The target is a protein from Lelliottia described as a regulator, and the sequence used here may be just one domain of it. The site is mostly helical, with hydrophobic and aromatic side chains alongside charged ones.

Target sequence: MDSCNAREPGRVYQALRQSGSKNLHFLPQTAGEKPVMPEIWGQFLTQIFAMWVREDIGQISVRLFDDTLNGWCGKEMCQKKALVKCQTCPGRRLCTAANDDELCQGYLAFYDYSAPFMKVMRDLMKQNRPAEELMALLRQK

The binder is a nanobody of 115 residues, which starts as: QLQLVESGGGLVQAGGSMRLSCAASRNIMFDDMGWHRQAPGKQRELVAKIIDDRPTYADSVKGRFTISRDNTKNTVYLQMNSLKVEDTAVYYCAARDRLTFETYWGQGTQVTVSS

Backbone model:
Amino acid sequence: MDSCNAREPGRVYQALRQSGSKNLHFLPQTAGEKPVMPEIWGQFLTQIFAMWVREDIGQISVRLFDDTLNGWCGKEMCQKKALVKCQTCPGRRLCTAANDDELCQGYLAFYDYSAPFMKVMRDLMKQNRPAEELMALLRQK
Amino acid sequence: QLQLVESGGGLVQAGGSMRLSCAASRNIMFDDMGWHRQAPGKQRELVAKIIDDRPTYADSVKGRFTISRDNTKNTVYLQMNSLKVEDTAVYYCAARDRLTFETYWGQGTQVTVSS
């Protein structure tokens, strides 16, 4: 994802859904001619999650969302960053080495946004209930 | 289609305390909740917001006001202590839907602080 298509998350996600993709890994361009800025990256991830959480839990796997939920569930992650700045980072329990450290503010915005939804999914899974029950709760709004 | 109804306002002497309530017409678990106020002749200003479980406050009310929420009752509270005459305003409950990004407002409740 570059600075251009990261501004169009709705279009990107619907195209991937229509193509039948079931396993998604969104990779930001942080170098080259059109690097994505942290704010735009955070907004992109947030908009993708907002569409995914309503209809696609258990149907489409998004690597960042799976990793984030694993972090909420307390799973050990071998691929933690060892940077000094990460030791006091508010997102250190959720962040992995897969996240580009130039985009930390984007990932932090996503973690703050997704936290209420992730907590419900975590609590469901602790009760041996499927995380996709969250979609039914959201339809009741 | 979220309705917010404030209650608990009224007249209070300076130095006193008051608790405002905001009843929501649906589950607010996935909404960001806040309180705003508008004094006569002034623009509406943010007083407090609670995003997930984390409250934040305007500098003018830090240490005196506390925002909280009870999702089982679909209710948000504003506890106001050490009230000052300058806290006199109409207080509005606000909600921002995390999924649609729409903002909803209550009708407001008058708080008057007398010396």
């Amino acid at each position: 994802m570059d600075s251009c298509n990261a501004r169009e998350p709705g279009r990107v996600y619907q195209a991937l859904r229509q193509s039948g993709s079931k396993n998604l890994h969104f990779l930001p361009q942080t170098a080259g001619e059109k690097p994505v800025m942290p704010e735009i990256w955070g907004q992109f991830l947030t908009q993708i999650f907002a569409m995914w959480v309503r209809e696609d839990i258990g149907q489409i796997s998004v690597r960042l969302f799976d990793d984030t939920l694993n972090g909420w569930c307390g799973k050990e992650m071998c691929q933690k960053k060892a940077l000094v700045k990460c030791q006091t980072c508010p997102g250190r329990r959720l962040c992995t080495a897969a996240n580009d450290d130039e985009l930390c503010q984007g990932y932090l915005a996503f973690y703050d946004y997704s936290a209420p939804f992730m907590k419900v999914m975590r609590d469901l899974m602790k009760q041996n209930r499927p995380a996709e029950e969250l979609m039914a709760l959201l339809r009741q709004k | 289609q979220l309705q917010l109804v404030e209650s608990g306002g009224g007249l209070v002497q300076a130095g006193g305390s008051m608790r405002l309530s905001c009843a929501a017409s649906r589950n607010i678990m996935f909404d960001d909740m806040g309180w705003h106020r508008q004094a006569p002749g002034k623009q509406r200003e943010l007083v407090a917001k609670i995003i997930d479980d984390r409250p934040t406050y305007a500098d003018s009310v830090k240490g005196r006001f506390t925002i909280s929420r009870d999702n089982t009752k679909n209710t948000v509270y504003l506890q106001m202590n050490s009230l000052k005459v300058e806290d006199t305003a109409v207080y509005y409950c606000a909600a921002r839907d995390r999924l649609t990004f729409e903002t909803y407002w209550g009708q407001g409740t008058q708080v008057t602080v007398s010396s």

Residues are numbered sequentially along each chain, not by an antibody scheme. All structures and binding changes here are computed predictions, not measurements. Each variant is made from the best design so far, the incumbent, and compared with it.

## Lysine at 99

With lysine in place of Leu99, in the binder's CDR3 loop, predicted affinity falls sharply. The leucine rests against the target's Ala50, Arg54, Phe117 and Leu138, while the lysine variant cannot be placed reliably on the target. A positive charge probably fares badly among hydrophobic side chains and beside an arginine. Leu99 stays.

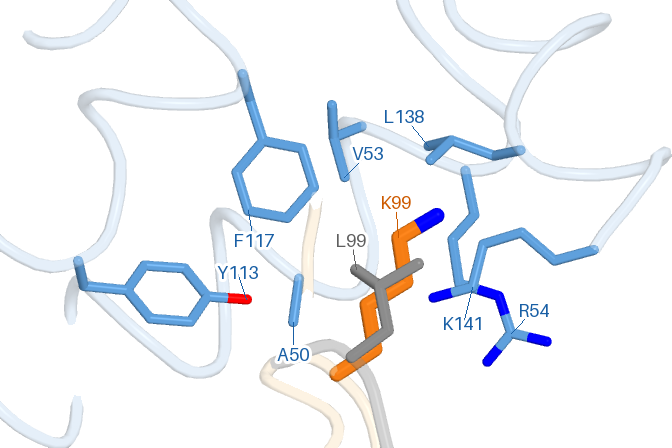
Lysine (orange) in place of Leu99 (gray), overlaid on the incumbent's pose, with target residues including Ala50, Arg54, Phe117 and Leu138 in blue. Dashes in these pictures mark polar contacts in a single prediction; a bond that most other predictions lack is treated as absent in the text.

## Arginine at 31

For the binder carrying arginine in place of Asp31, in CDR1, modelled association is strongly disfavored relative to the incumbent. The aspartate only grazes the target's Lys141, and the arginine finds no lasting partner. Lys141 also loses its salt bridge to the binder's Asp97 and is no longer near the binder's Arg26. Reversing the charge may push this lysine away, and the edit is dropped.

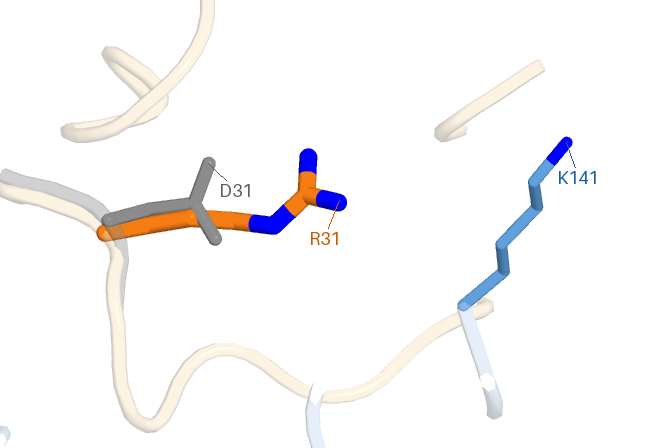
Arginine in place of Asp31, with the target's Lys141.

## Lysine at 52

Lysine in place of Asp52, in CDR2, gives a binder predicted to be looser than the incumbent. The aspartate lies against the target's Pro116 and pairs with Lys119. The new lysine instead pairs with the target's Asp112 and touches Ala115. Elsewhere, the binder's Asp53 loses its salt bridge to Lys119, while its Asp31 gains one to Lys141. The new pairings apparently do not make up for those lost at Lys119, so Asp52 remains.

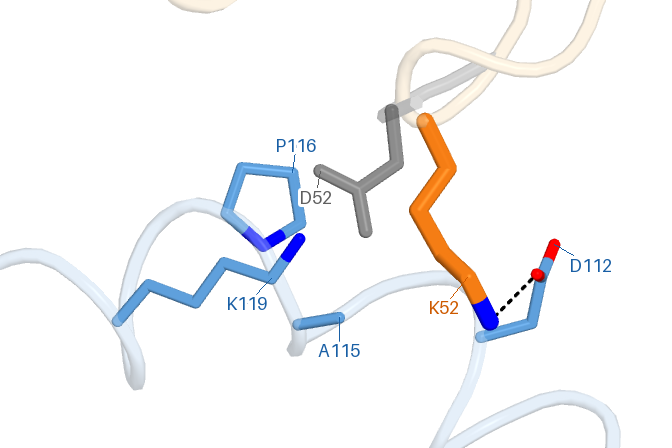
Lysine in place of Asp52, with the target's Asp112, Ala115, Pro116 and Lys119.

## Methionine at 30

Methionine in place of Phe30, in CDR1, is computed to be highly unfavorable. The phenylalanine sits on a hydrophobic patch formed by the target's Pro116, Phe117, Val120, Leu134 and Leu138, and with methionine no dependable binding arrangement emerges. Methionine is hydrophobic too, which suggests that the patch needs the breadth and rigidity of the ring. The incumbent stands.

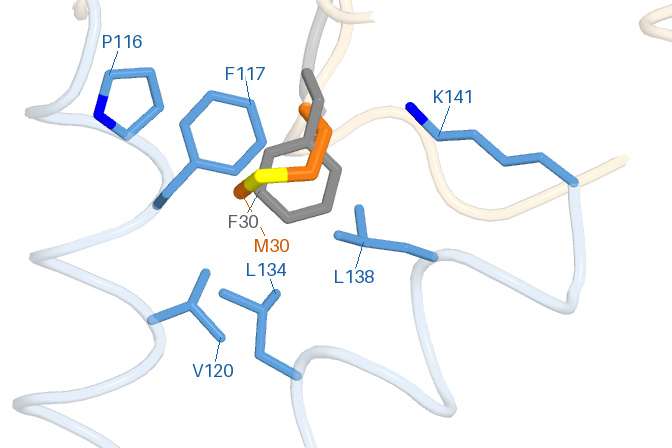
Methionine in place of Phe30, with the target's Pro116, Phe117, Val120, Leu134 and Leu138.

## Tryptophan at 98

With tryptophan in place of Arg98, in CDR3, we'd expect binding to be much weaker than the incumbent's. The arginine hydrogen-bonds to the backbone of the target's Asp112 and Tyr113 and lies along Tyr113, Pro116 and Phe117. Its own backbone also bonds to Tyr113. The variant's placement is uncertain, perhaps because a bulky, rigid indole cannot fit where a flexible chain does. It is set aside.

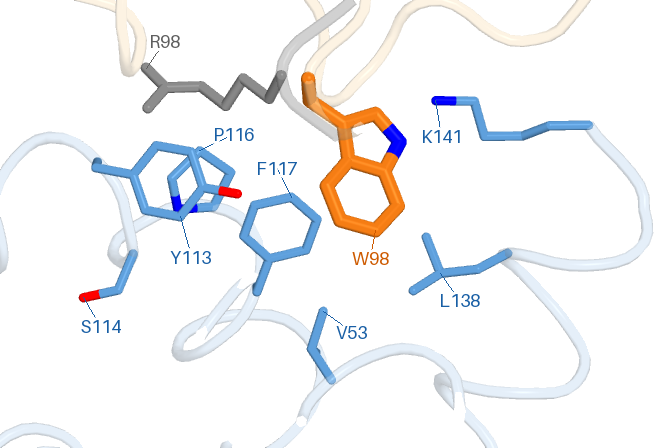
Tryptophan in place of Arg98, overlaid on the incumbent's pose, with the target's Tyr113, Pro116 and Phe117 among those shown.

## Valine at 98, threonine at 101

This variant has valine in place of Arg98 and threonine in place of Phe101, both in CDR3. The model suggests that they leave affinity far lower than before. In the incumbent, Phe101 leans on the target's Gln47 and Tyr113, so both edits remove side chains that cover Tyr113. No trustworthy pose results. Short, branched replacements may leave that surface exposed, but the loss cannot be assigned to either edit alone, and neither is kept.

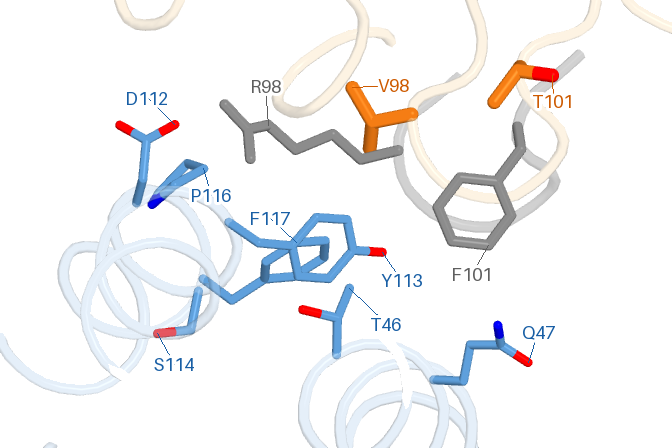
Valine in place of Arg98 and threonine in place of Phe101, with target residues including Gln47, Asp112, Tyr113 and Phe117.

## Glutamate at 52, glycine at 98

Glutamate in place of Asp52, together with glycine in place of Arg98, brings a gain in predicted affinity. The glutamate keeps the salt bridge to the target's Lys119 and the contact with Pro116, and adds packing against Ala115 and Lys119. Glycine gives up the arginine's side-chain contacts but retains the backbone hydrogen bond to the target's Tyr113. The binder's Asp31 also gains a salt bridge to the target's Lys141.

A small, flexible residue might let CDR3 settle more comfortably, though this variant alone cannot separate the edits. Both pass into the new incumbent.

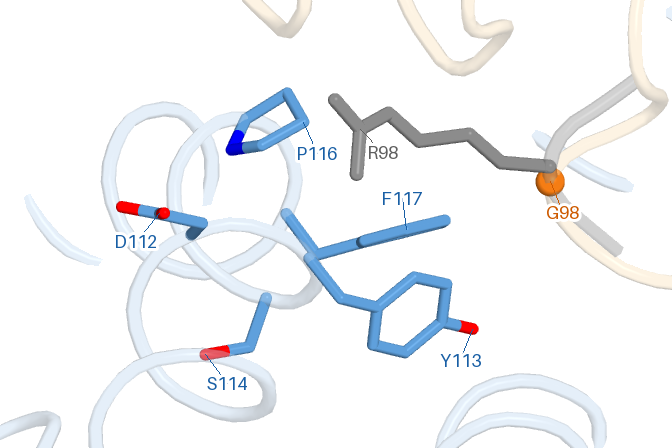
Glycine in place of Arg98, with the target's Asp112, Tyr113, Ser114, Pro116 and Phe117.

## Leucine at 29

For the binder carrying leucine in place of Met29, in CDR1, predicted association is about on par with the incumbent. Either side chain merely brushes the target's Pro116 and Val120, so this exchange of hydrophobic residues probably has little to act on. Met29 is retained.

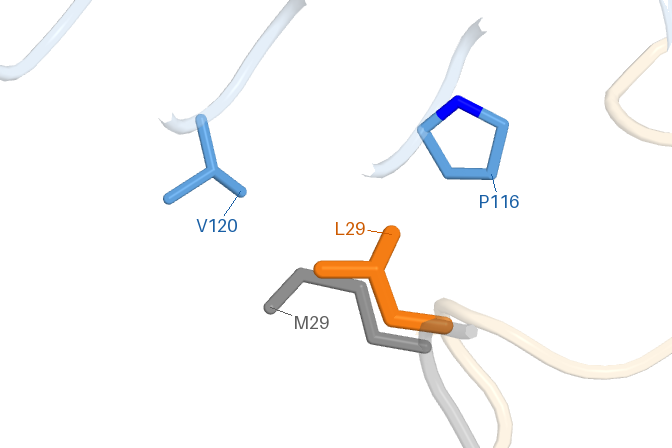
Leucine in place of Met29, with the target's Pro116 and Val120.

## Aspartate at 52

Aspartate in place of Glu52 restores the starting residue, and the binder is predicted to be tighter than the incumbent. Both acids touch the target's Ala115, Pro116 and Lys119 and form the salt bridge to Lys119, so the contacts do not explain the difference.

This variant becomes the incumbent. It differs from the starting design only by Gly98, which isolates the glycine as a favorable edit in its own right.

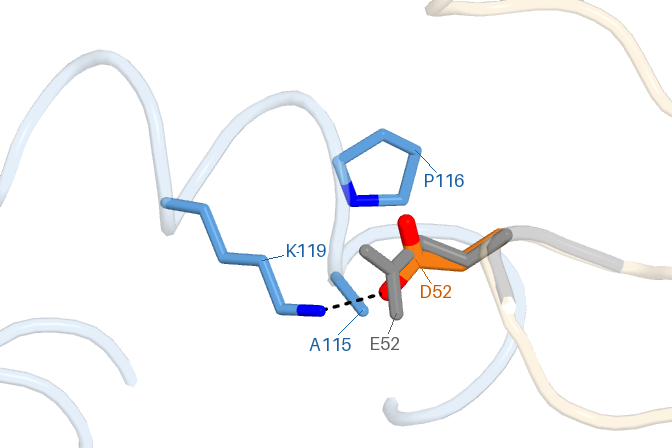
Aspartate in place of Glu52, with the target's Ala115, Pro116 and Lys119.

## Tyrosine at 30

Tyrosine in place of Phe30 is modelled as very unfavorable. The edit adds only a hydroxyl to the ring that occupies the hydrophobic patch around the target's Phe117 and Val120, yet the binder no longer docks convincingly. The hydroxyl may lack room, or may be buried without a hydrogen-bonding partner. Phe30 stays.

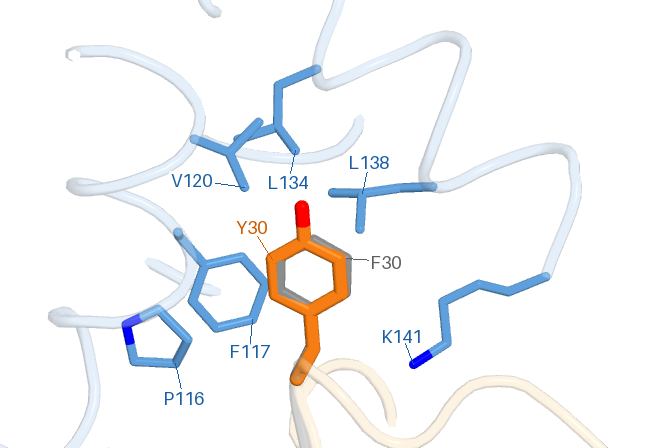
Tyrosine in place of Phe30, overlaid on the incumbent's pose, with the target's Pro116, Phe117, Val120, Leu134 and Leu138.

## Tyrosine at 101

With tyrosine in place of Phe101, we'd expect far weaker binding than the incumbent's. This CDR3 phenylalanine now nestles against the target's Thr46, Gln47, Ala50 and Tyr113, whereas the variant has no well-defined position. Although some of those neighbors are polar, the fit may be too close to admit a hydroxyl. The edit is not carried forward.

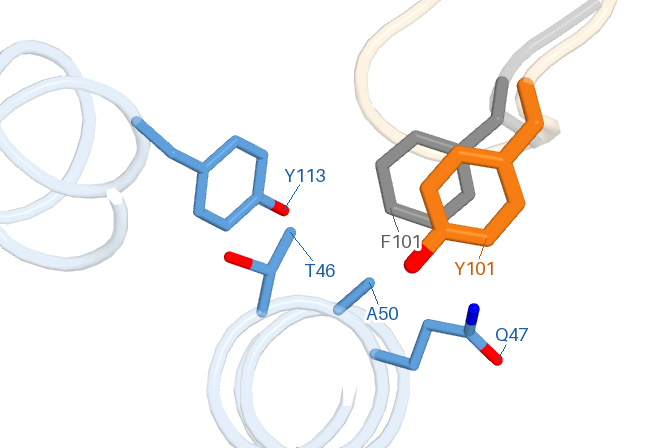
Tyrosine in place of Phe101, overlaid on the incumbent's pose, with the target's Thr46, Gln47, Ala50 and Tyr113.

## Phenylalanine at 53

The model suggests that phenylalanine in place of Asp53, in CDR2, leaves affinity much lower than before. The aspartate joins the binder's Asp52 in pairing with the target's Lys119. Phenylalanine cannot form that salt bridge, and the variant yields no reliable complex. Lost charge, added bulk or both could be responsible, and Asp53 is kept.

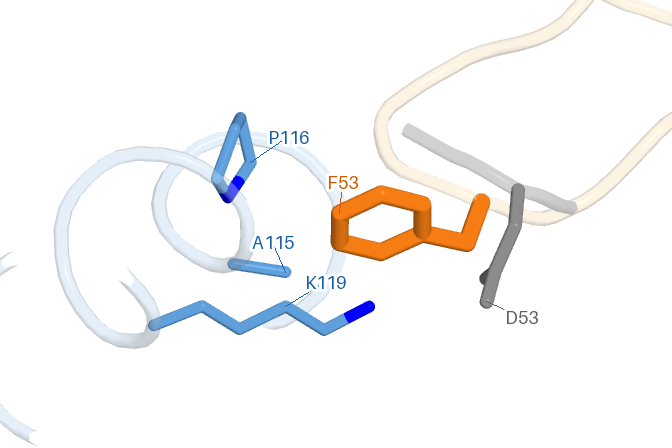
Phenylalanine in place of Asp53, overlaid on the incumbent's pose, with the target's Ala115, Pro116 and Lys119.

## Aspartate at 30

Aspartate in place of Phe30 causes a large loss of predicted affinity. A short, charged group replaces the ring that spans the target's hydrophobic patch, and the binder's position becomes uncertain. A carboxylate would probably pay heavily to shed its water there while filling little of the space. The incumbent is unchanged.

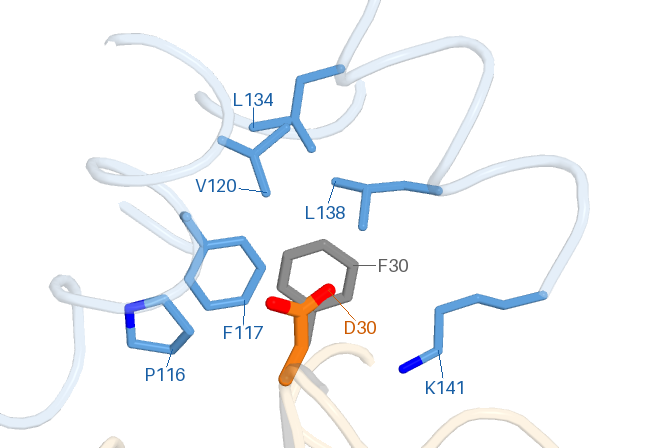
Aspartate in place of Phe30, overlaid on the incumbent's pose, with the target's Pro116, Phe117, Val120, Leu134 and Leu138.

## Glycine at 51

For the binder carrying glycine in place of Ile51, in CDR2, computed association is heavily disfavored relative to the incumbent. The isoleucine rests against the target's Asp112, while glycine makes no consistent contact. The pose shifts, breaking the salt bridges from the binder's Asp53 to the target's Lys119 and from the binder's Arg54 to Asp112. A side chain here may help hold the loop's charges in position, and Ile51 stays.

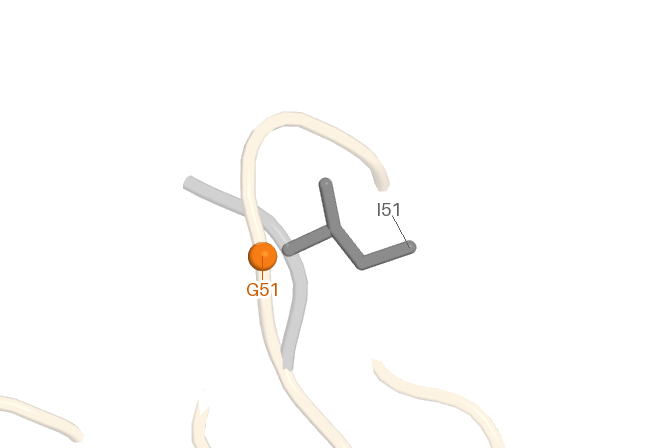
Glycine in place of Ile51, with the incumbent overlaid on the new pose and no target residue near enough to show.

## Valine at 30, leucine at 101

Valine in place of Phe30, combined with leucine in place of Phe101, is predicted to be strongly unfavorable. The edits remove the rings that meet the target around Phe117 and Tyr113 respectively, and no credible pose is found. Smaller aliphatic side chains may cover these surfaces poorly, although their separate effects are unknown. Both edits are discarded.

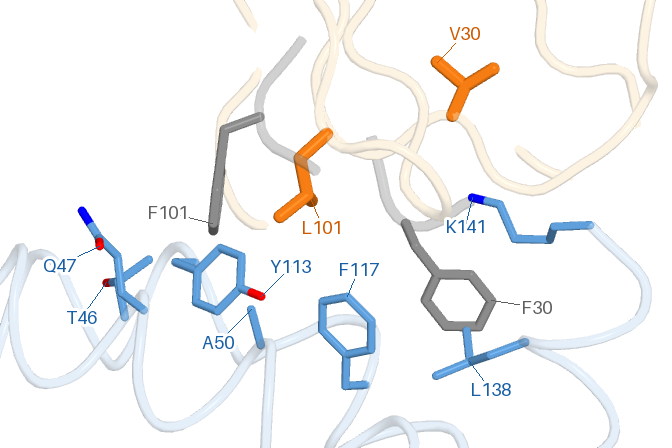
Valine in place of Phe30 and leucine in place of Phe101, overlaid on the incumbent's pose, with target residues including Gln47, Tyr113, Phe117 and Leu138.

## Aspartate at 26, phenylalanine at 99

With aspartate in place of Arg26 in CDR1 and phenylalanine in place of Leu99 in CDR3, we'd expect much weaker binding than the incumbent's. Before the edits, Arg26 sits near the like charge of the target's Lys141, and Leu99 touches the target's Arg54, Phe117 and Leu138.

An acid at 26 could in principle pair with Lys141, but the binder adopts a different pose. Asp26 pairs with the target's Arg92, and Phe99 lies against the target's Trp72, Arg93 and Leu94. The ring may be too large for the leucine's niche, but neither edit is tested alone, and neither is kept.

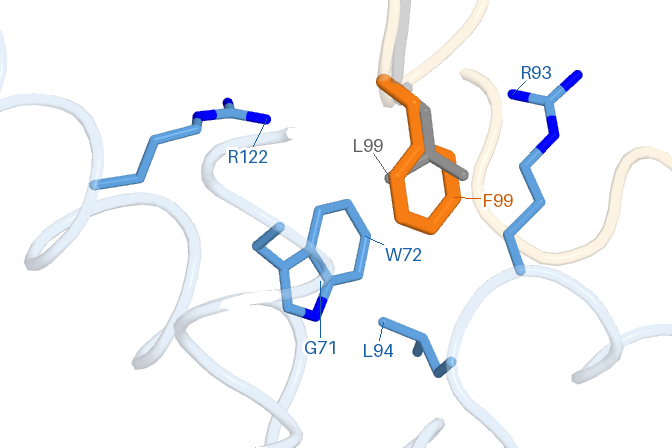
Phenylalanine in place of Leu99, with the incumbent overlaid on the new pose and target residues including Trp72, Arg93 and Leu94.

## Leucine at 51

The model suggests that leucine in place of Ile51 leaves affinity higher than before. Where isoleucine presses on the target's Asp112, leucine only skims Asp112 and Tyr113, and the binder's Asp52 loses its contact with the target's Ala115. These lighter contacts do not account for the gain. Leucine may supply the bulk that glycine lacks, in a shape that suits the loop better than isoleucine. The edit is kept.

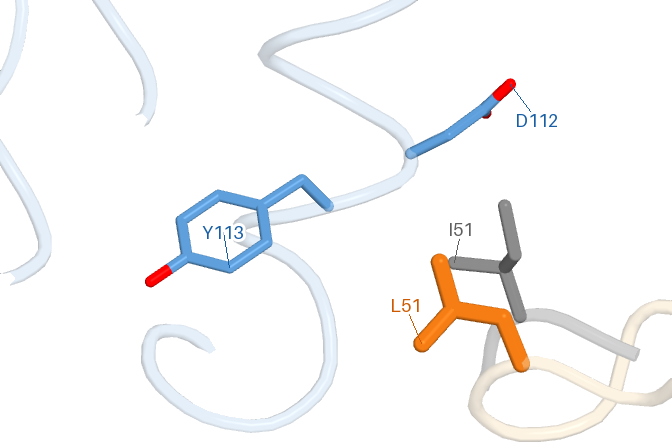
Leucine in place of Ile51, with the target's Asp112 and Tyr113.

## The resulting design

The best design overall carries leucine in place of Ile51 and glycine in place of Arg98. It is predicted to bind far better than the starting design, and its interface is modelled with confidence.

Final sequence: QLQLVESGGGLVQAGGSMRLSCAASRNIMFDDMGWHRQAPGKQRELVAKILDDRPTYADSVKGRFTISRDNTKNTVYLQMNSLKVEDTAVYYCAARDGLTFETYWGQGTQVTVSS

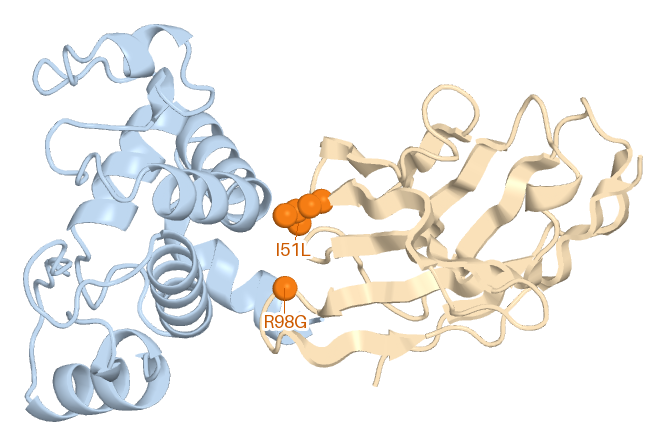
The final complex, with the target in pale blue, the binder in pale orange and the side chains that differ from the start as orange spheres.

## What this target wants from a binder

The predictions favor a closely fitted hydrophobic center. The binder's Phe30 covers the target's Pro116, Phe117, Val120, Leu134 and Leu138. Its Leu99 meets the target's Arg54, Phe117 and Leu138, and its Phe101 meets Thr46, Gln47, Ala50 and Tyr113. Even conservative edits are costly here, including methionine at 30 and tyrosine at either 30 or 101.

Around that center, they favor complementary charges: binder aspartates at 52 and 53 for the target's Lys119, aspartate at 31 for Lys141, and arginine at 54 for Asp112, though that arginine is never varied. At binder position 98, glycine does best of the residues tried, keeping a backbone hydrogen bond to the target's Tyr113. Position 51 favors a substantial aliphatic side chain, with leucine ahead of isoleucine. At both positions the preferred residue touches the target less than the one it replaces, so more contact need not mean better predicted binding.

The predictions argue against charge at binder positions 30 or 99, positive residues at 31 or 52, a bulky ring at 53 or 98, and removing the side chain at 51.